Side-chain replacements in a minibinder against ribonuclease VapC3

The site on ribonuclease VapC3, from an archaeon of the TACK group, poses a problem of mixed chemistry. Its helices and loops present aromatic and aliphatic side chains alongside acidic and other polar ones, so a binder must cover nonpolar surface without stranding charges away from water or a partner. Every structure and outcome described here is a computed view of the interface, and none is a laboratory measurement.

Target sequence: MAAEKIVIDASIIAKCFLEEKYSDKASKLMDAHTSGRFRLVAPSLIVYEVLNALKRSNIYTKEELTLVSQSINKYDFELWDLEEGLKEEVIKIAVGYGLSVYDASYIALARVLNTTFFTADEELVRRTKDLKLTKHVREV

Starting binder, 64 residues: NKKSRFFKFLLKFFGFNSNSETRPLYKKAKKILELFEKSDDGDDEKREIIIEELIEIFKALMKQ

Folding the sequences together gives this model.
Amino acid sequence: MAAEKIVIDASIIAKCFLEEKYSDKASKLMDAHTSGRFRLVAPSLIVYEVLNALKRSNIYTKEELTLVSQSINKYDFELWDLEEGLKEEVIKIAVGYGLSVYDASYIALARVLNTTFFTADEELVRRTKDLKLTKHVREV
Amino acid sequence: NKKSRFFKFLLKFFGFNSNSETRPLYKKAKKILELFEKSDDGDDEKREIIIEELIEIFKALMKQ
Repeated sequence: MAAEKIVIDASIIAKCFLEEKYSDKASKLMDAHTSGRFRLVAPSLIVYEVLNALKRSNIYTKEELTLVSQSINKYDFELWDLEEGLKEEVIKIAVGYGLSVYDASYIALARVLNTTFFTADEELVRRTKDLKLTKHVREV
Repeated sequence: NKKSRFFKFLLKFFGFNSNSETRPLYKKAKKILELFEKSDDGDDEKREIIIEELIEIFKALMKQ
């Protein structure tokens, strides 16, 4: 049986590095992925967003950011590029909810996979509440 | 401490997927991370030496 897929965004990974609030919840999702209980999925954009968030914090050196990039590869998340079927859904969500294409990509992916999107972004959860698939990381 | 959390994140994967080649490095990284967590925040030189050692160990782990 294949593991259940769950969509995450960069805010989940960033909680592991930058902010202490809900870091235990974010770590539970990462543990579930490494153990094989869940398969964490995201648009490939997530790698750019994590590196950018850590770089902007001004805490980490070039070597440390390189190690983050390598560790993300080792975690072996299921990364999706923007392909034909996903493009249509991304556009639909972005326009319908007034979201950036970047934010919409996570939600569109969760909708295509018929699963939950976990995020630490409270505004994103609030704005997309009627889709009933976006949850705040505190609910983990 | 954000540096502590950073290294814990890096270490987690190797604890789950250790093998005979990575296990010695993983154990060394874990011990040194414990020293870092116990180190005095005011001893910047000692903490920086510990961070440099951790980075070298993780560079080696990533090559496995």

The binder meets the target mainly through its first and third helices. Each variant is made from, and compared with, the best design so far, called the incumbent.

The first variant changes binder Phe9 to Met and Leu10 to Phe, both in helix 1. Phe9 lies against target Ile13, Cys16, Phe17, Met30 and Tyr75, and Leu10 against target Leu67. The pair weakens predicted binding, and the starting design remains the incumbent. Met9 loses the contact with target Ile13, while Phe10 adds target Phe17 and Ser71. Methionine may fill the space less well than a ring, or the larger neighbor may crowd it; the two effects cannot be separated.

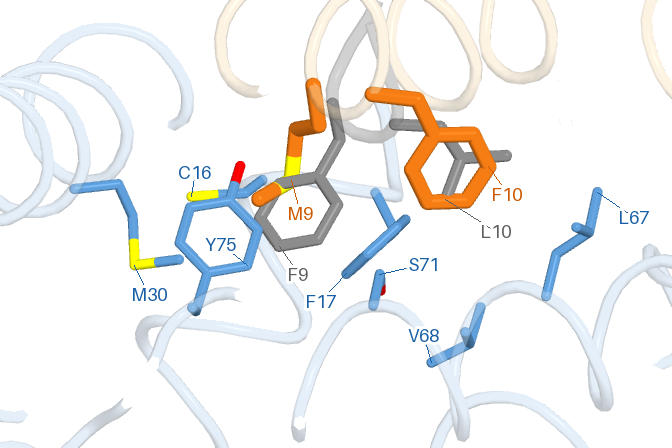
Phe9 to Met and Leu10 to Phe, with old side chains gray, new ones orange and target residues, including Phe17, Leu67 and Tyr75, blue. Throughout, dashed lines are the polar contacts of just the one model drawn; the text goes by what most predictions agree on, which may be fewer bonds.

Phe6 to Arg replaces a helix 1 ring that sits among target Phe17, Tyr60, Glu64 and Val68. Owing to this replacement, the modelled complex weakens greatly, and Phe6 is kept. The binder can no longer be placed with confidence. Despite the nearby glutamate, this largely nonpolar pocket probably cannot accommodate a buried charge.

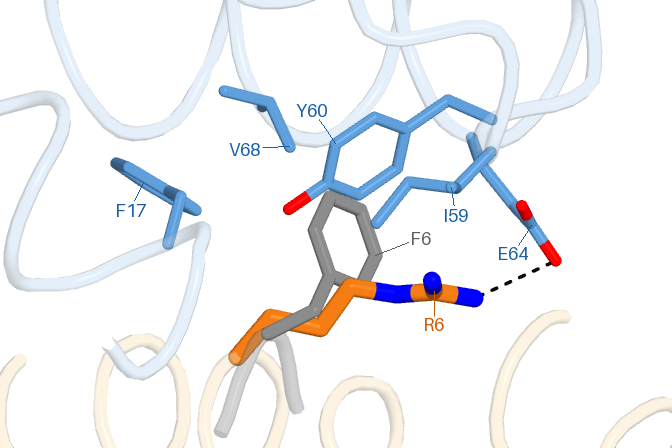
Phe6 to Arg, with target Phe17, Ile59, Tyr60, Glu64 and Val68.

Phe58 to Ala shortens a helix 3 side chain resting on target Leu67. For this variant, predicted affinity rises, and it becomes the incumbent. Ala58 still touches target Leu67, and binder Phe16 gains contact with target Asp31. A methyl group appears sufficient here, and removing the ring may let the helices settle more comfortably.

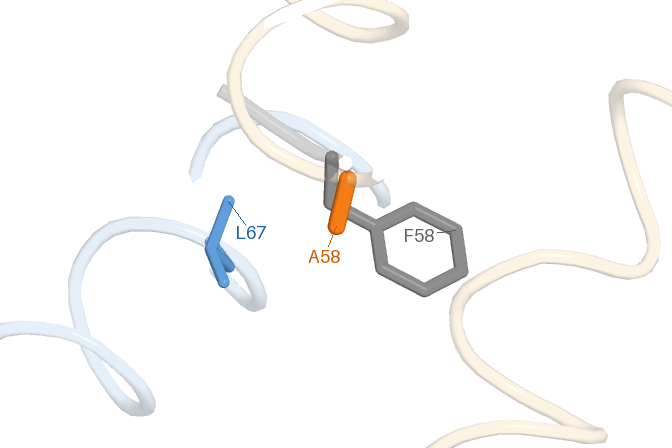
Phe58 to Ala, beside target Leu67.

Thr22 to Ile alters a helix 2 position with no persistent target contact. The calculations indicate that it favors complex formation, and it is carried forward. Ile22 also stays off the target, but contacts shift elsewhere. Binder Lys2 gains packing and a backbone hydrogen bond with target Leu18, and binder Phe9 reaches target Ile13, while binder Arg5, Phe13 and Phe16 lose target Glu19, Tyr75 and Asp31, respectively. The benefit is presumably indirect, perhaps arising from the binder's own packing.

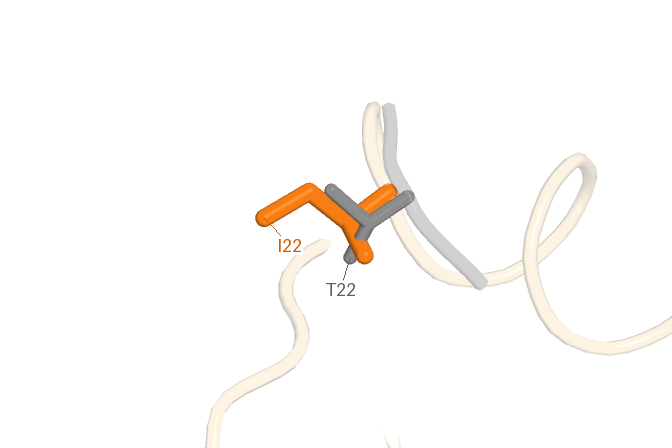
Thr22 to Ile, with no target residue near enough to draw.

Leu10 to Val is next combined with Gln64 to Phe at the binder's C terminus. Leu10 contacts target Leu67 and Val68, whereas Gln64 only grazes target Lys74. The pair leaves predicted binding about as it is and is not adopted. Val10 gives up that packing and makes a backbone hydrogen bond with target Ser71, and Phe64 remains marginal. New contacts of binder Lys3 with target Glu64 and binder Phe9 with target Val68 may offset the loss.

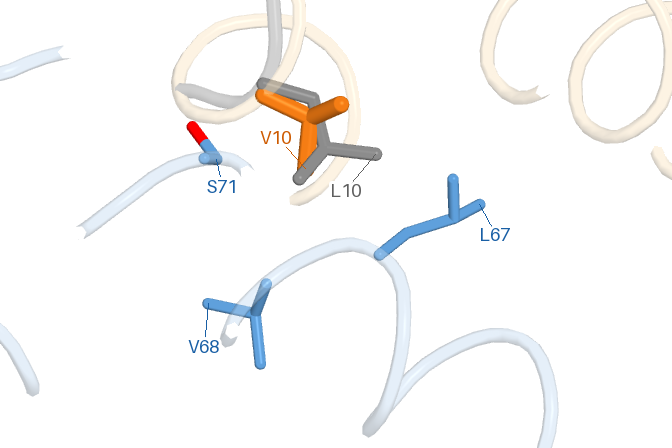
Leu10 to Val, with target Leu67, Val68 and Ser71.

Binder Phe6 to Glu puts an acid in place of the ring held by target Phe17, Tyr60, Glu64 and Val68. With this replacement, the computed complex becomes much weaker, and the incumbent stands. The binder adopts a different pose, in which Glu6 merely brushes target Glu64. Repulsion may contribute, but since both charges fare badly here, loss of the nonpolar ring is the likelier common cause.

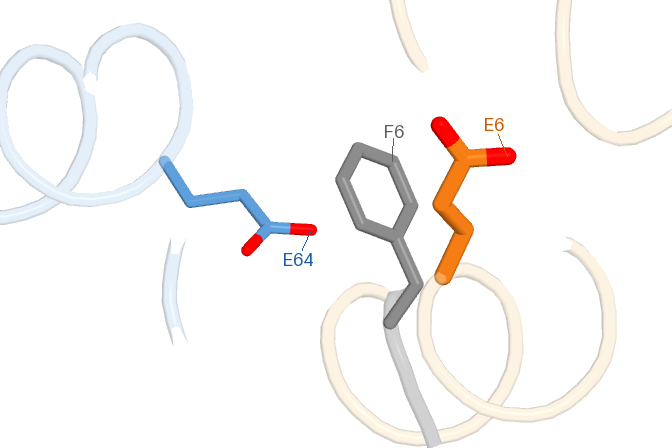
Phe6 to Glu near target Glu64, with the old binder overlaid on the new pose.

Lys12 to Phe replaces a helix 1 residue that hydrogen-bonds to target Ser27, forms a salt bridge with target Asp31 and lies along target Met30, Thr34 and Tyr75. Expected affinity falls relative to the incumbent, so lysine stays. Phe12 touches only target Asp31 and Thr34. Lysine probably suits this spot because its methylene chain packs while its amine satisfies polar partners, which a phenyl ring cannot do.

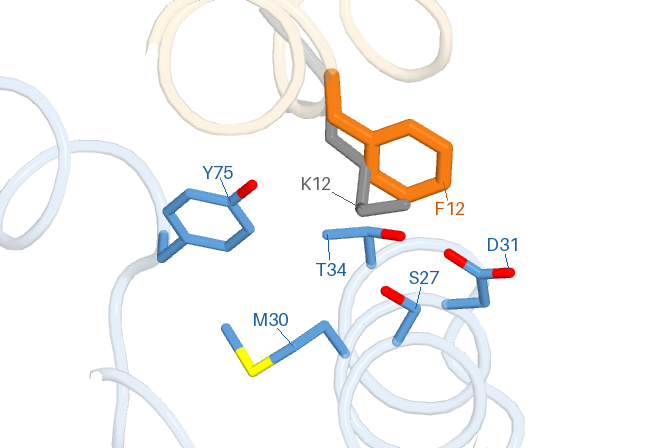
Lys12 to Phe, with target Ser27, Met30, Asp31, Thr34 and Tyr75.

Asn17 to Leu changes a binder loop residue in glancing contact with target Thr34. The calculations indicate that it disfavors complex formation, and it is dropped. Leu17 finds no lasting partner on the target, and binder Phe9 loses target Met30. Asparagine readily supports turns, so the loop may have changed shape, although the contacts do not establish this.

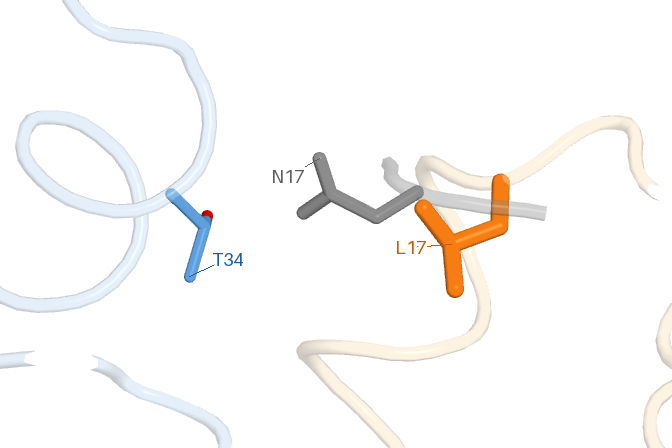
Asn17 to Leu, near target Thr34.

Phe13 to Pro, late in helix 1, comes with Glu52 to Lys in helix 3. Phe13 rests on target Lys74, and Glu52 has no regular target partner. Together they greatly strengthen predicted binding, and both enter the incumbent. Pro13 contacts target Lys74 and Tyr75, while Lys52 stays clear. Binder Arg5 gains a salt bridge with target Glu20 and binder Leu10 a backbone hydrogen bond with target Ser71, though binder Lys2 loses its bond to target Leu18. Compact proline may improve the seating of the helix, and the charge reversal may suit an acidic site, but neither can be credited alone.

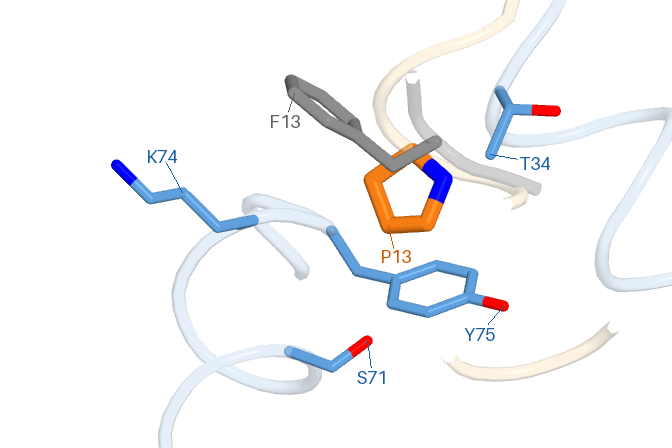
Phe13 to Pro, with target Thr34, Ser71, Lys74 and Tyr75.

Met62 to Ala trims a helix 3 side chain lying across target Gln70 and Ser71. Owing to this replacement, the modelled complex weakens, and methionine is retained. Ala62 reaches only target Gln70. Binder Leu10 now packs against target Ser71, but binder Lys2, Arg5 and Phe9 lose contacts with target Ile59, Phe17 and Ile72, respectively. Methionine's length may therefore help brace the wider interface.

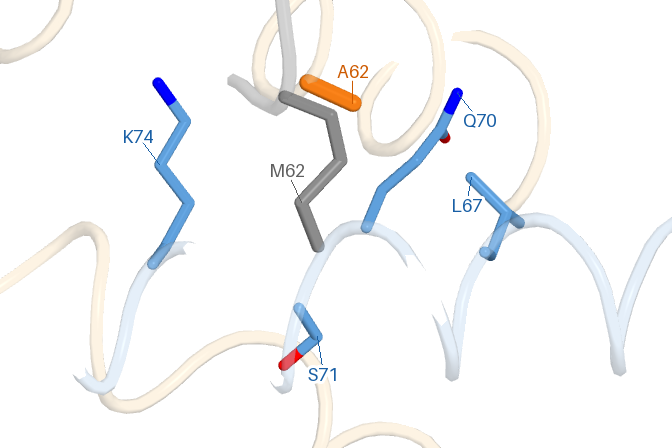
Met62 to Ala, with target Leu67, Gln70, Ser71 and Lys74.

Glu56 to Phe replaces a helix 3 acid close to the like-charged target Glu63. For this variant, predicted affinity stays about level, and the incumbent is unchanged. Phe56 makes no consistent target contact, and binder Arg5 loses its salt bridge with target Glu20. Any relief of repulsion seems to be small or offset.

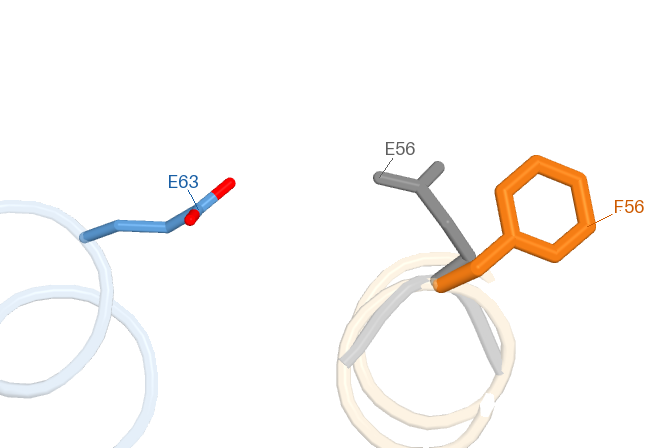
Glu56 to Phe, near target Glu63.

Asn1 to Ser, at the binder's unengaged N terminus, is paired with Leu10 to Val. Leu10 now touches target Leu67 and Val68 and has a backbone hydrogen bond with target Ser71. The calculations find the pair roughly neutral, and it is set aside. Ser1 remains unengaged, while Val10 keeps the bond and packs against target Val68 and Ser71. Binder Met62 takes up target Leu67, perhaps compensating, and the salt bridge of binder Arg5 is lost.

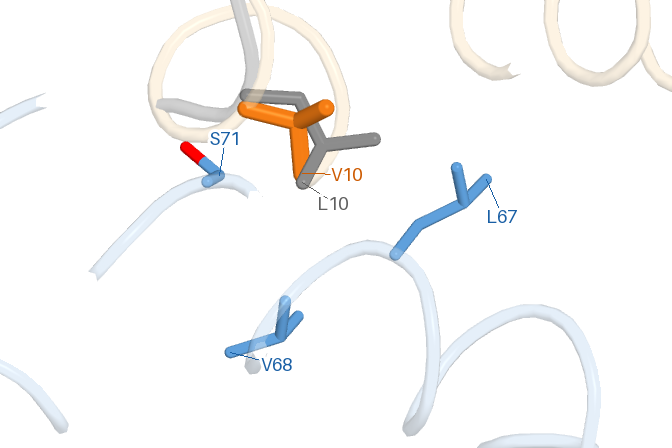
Leu10 to Val, among target Leu67, Val68 and Ser71.

Binder Leu10 to Val is then made alone, from the same contacts with target Leu67, Val68 and Ser71. It leaves computed binding much as it is, and leucine stays. Val10 and binder Met62 rearrange as before, but binder Arg5 keeps its salt bridge. Position 10 appears to accept either aliphatic side chain.

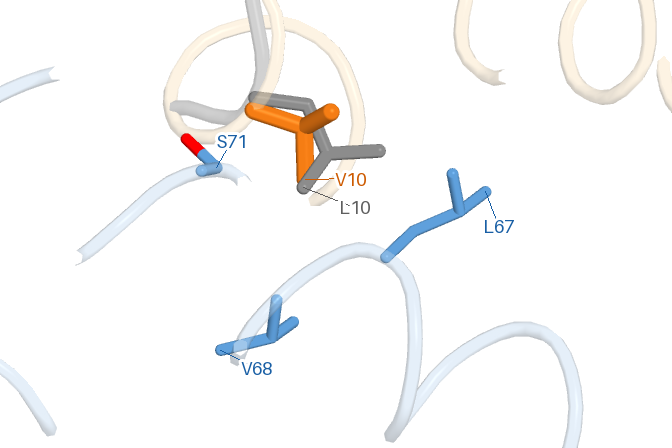
Leu10 to Val alone, with target Leu67, Val68 and Ser71.

Lys2 to Val and Leu11 to Phe both fall in helix 1, where Lys2 leans on target Ile59 and Leu11 has no stable target contact. With these replacements, the modelled complex holds about as before, and neither is kept. Val2 still meets target Ile59, Phe11 gains nothing, and binder Arg5 loses its hydrogen bond to the backbone of target Phe17. The contact at position 2 apparently needs no charge.

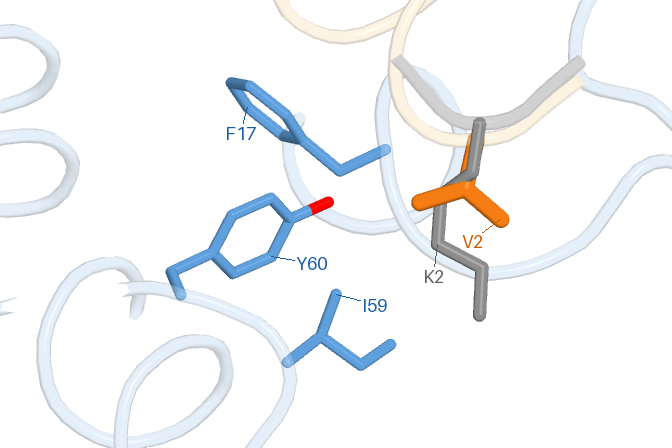
Lys2 to Val, with target Phe17, Ile59 and Tyr60.

Lys12 to Phe recurs in the present incumbent, where the lysine still bonds to target Ser27 and Asp31 and lies along target Met30, Thr34 and Tyr75. Predicted affinity again falls, and the variant is discarded. This time the ring reaches target Tyr75 as well as Asp31 and Thr34, which suggests that packing does not repay the lost polar interactions.

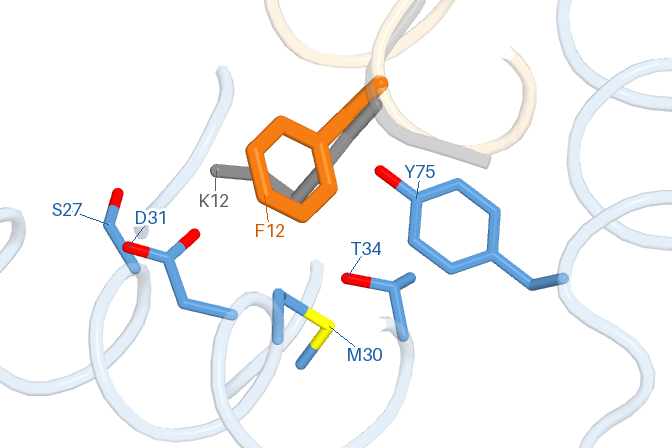
Lys12 to Phe, beside target Ser27, Met30, Asp31, Thr34 and Tyr75.

Lys3 to Arg exchanges the helix 1 cation that forms a salt bridge with target Glu64. The calculations indicate little effect on complex formation, so Lys3 remains. Arg3 only skims target Glu64, and binder Arg5 loses its bonds to target Phe17 and Glu20. These polar links seem to contribute little on balance.

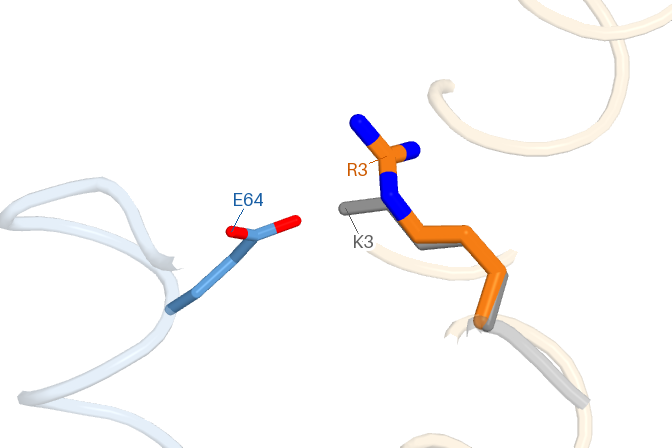
Lys3 to Arg, near target Glu64.

Lys2 to Leu alters the binder residue resting on target Ile59. It leaves predicted binding essentially as it is and is not carried forward. Leu2 touches both target Leu18 and Ile59, while binder Arg5 again loses its bonds to target Phe17 and Glu20. The changes may cancel, or each may be minor.

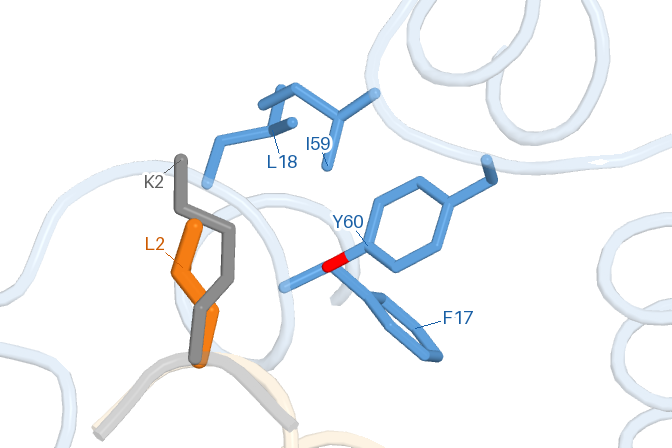
Lys2 to Leu, with target Phe17, Leu18, Ile59 and Tyr60.

Phe16 to Gln, in the binder loop, accompanies Leu35 to Ala in helix 2. Phe16 covers target Thr34 and Ser35, and binder Leu35 makes no sustained target contact. After both replacements, the computed complex is about as strong as before, and the incumbent stands. Gln16 only brushes the same residues and Ala35 stays clear, suggesting that this ring is dispensable.

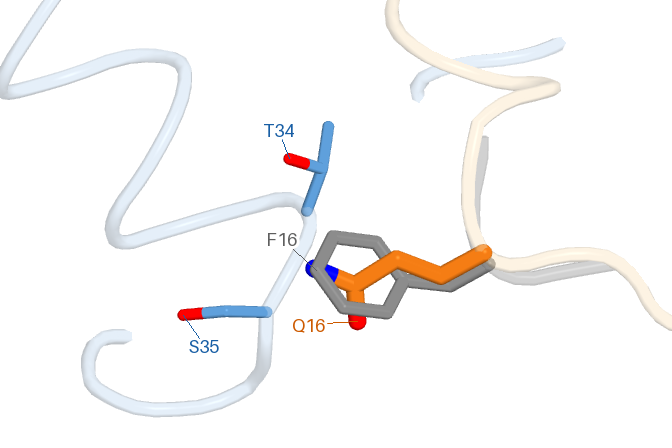
Phe16 to Gln, with target Thr34 and Ser35.

Pro13 to Leu replaces the helix 1 residue seated against target Lys74 and Tyr75. For this variant, predicted affinity falls sharply, and proline is kept. Leu13 retains both contacts and adds target Ser71, and binder Met62 gains a backbone hydrogen bond with target Lys74. However, binder Arg5 loses target Cys16 and Phe17, and binder Phe9 loses target Ile13. A bulkier residue, whether leucine or the original phenylalanine, may displace helix 1, or proline's constrained backbone may itself matter.

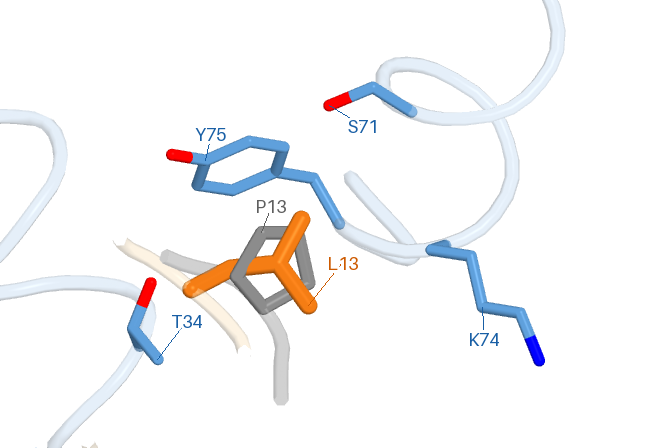
Pro13 to Leu, with target Thr34, Ser71, Lys74 and Tyr75.

The best design overall carries Phe13 to Pro, Thr22 to Ile, Glu52 to Lys and Phe58 to Ala. It is predicted to bind far better than the starting design, with a confidently modelled interface.

Final sequence: NKKSRFFKFLLKPFGFNSNSEIRPLYKKAKKILELFEKSDDGDDEKREIIIKELIEIAKALMKQ

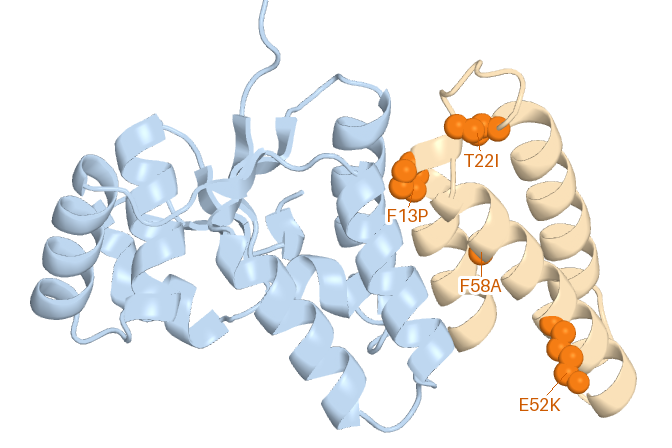
The final complex, with the target pale blue, the binder pale orange and side chains that differ from the start as orange spheres.

The predictions favor a binder whose first helix places an aromatic ring at position 6, among target Phe17, Tyr60 and Val68, a lysine at 12 for target Ser27 and Asp31, and a proline at 13 against target Lys74 and Tyr75. Binder Phe9 packs broadly between target Phe17 and Tyr75, though its contribution is never isolated, and position 10 accepts leucine or valine. On helix 3, they favor a small residue at 58, facing target Leu67, and methionine's reach at 62, over target Gln70 and Ser71. Away from the main contacts, they favor binder Ile22 and Asn17, with Lys52 supported only in company with Pro13. They disfavor a charge at 6 and leucine at 13 most strongly, followed by phenylalanine at 12, leucine at 17, alanine at 62 and the Met9 and Phe10 pair. Added hydrophobicity at binder positions 2, 11, 56 and 64 brings no predicted gain in the variants tried.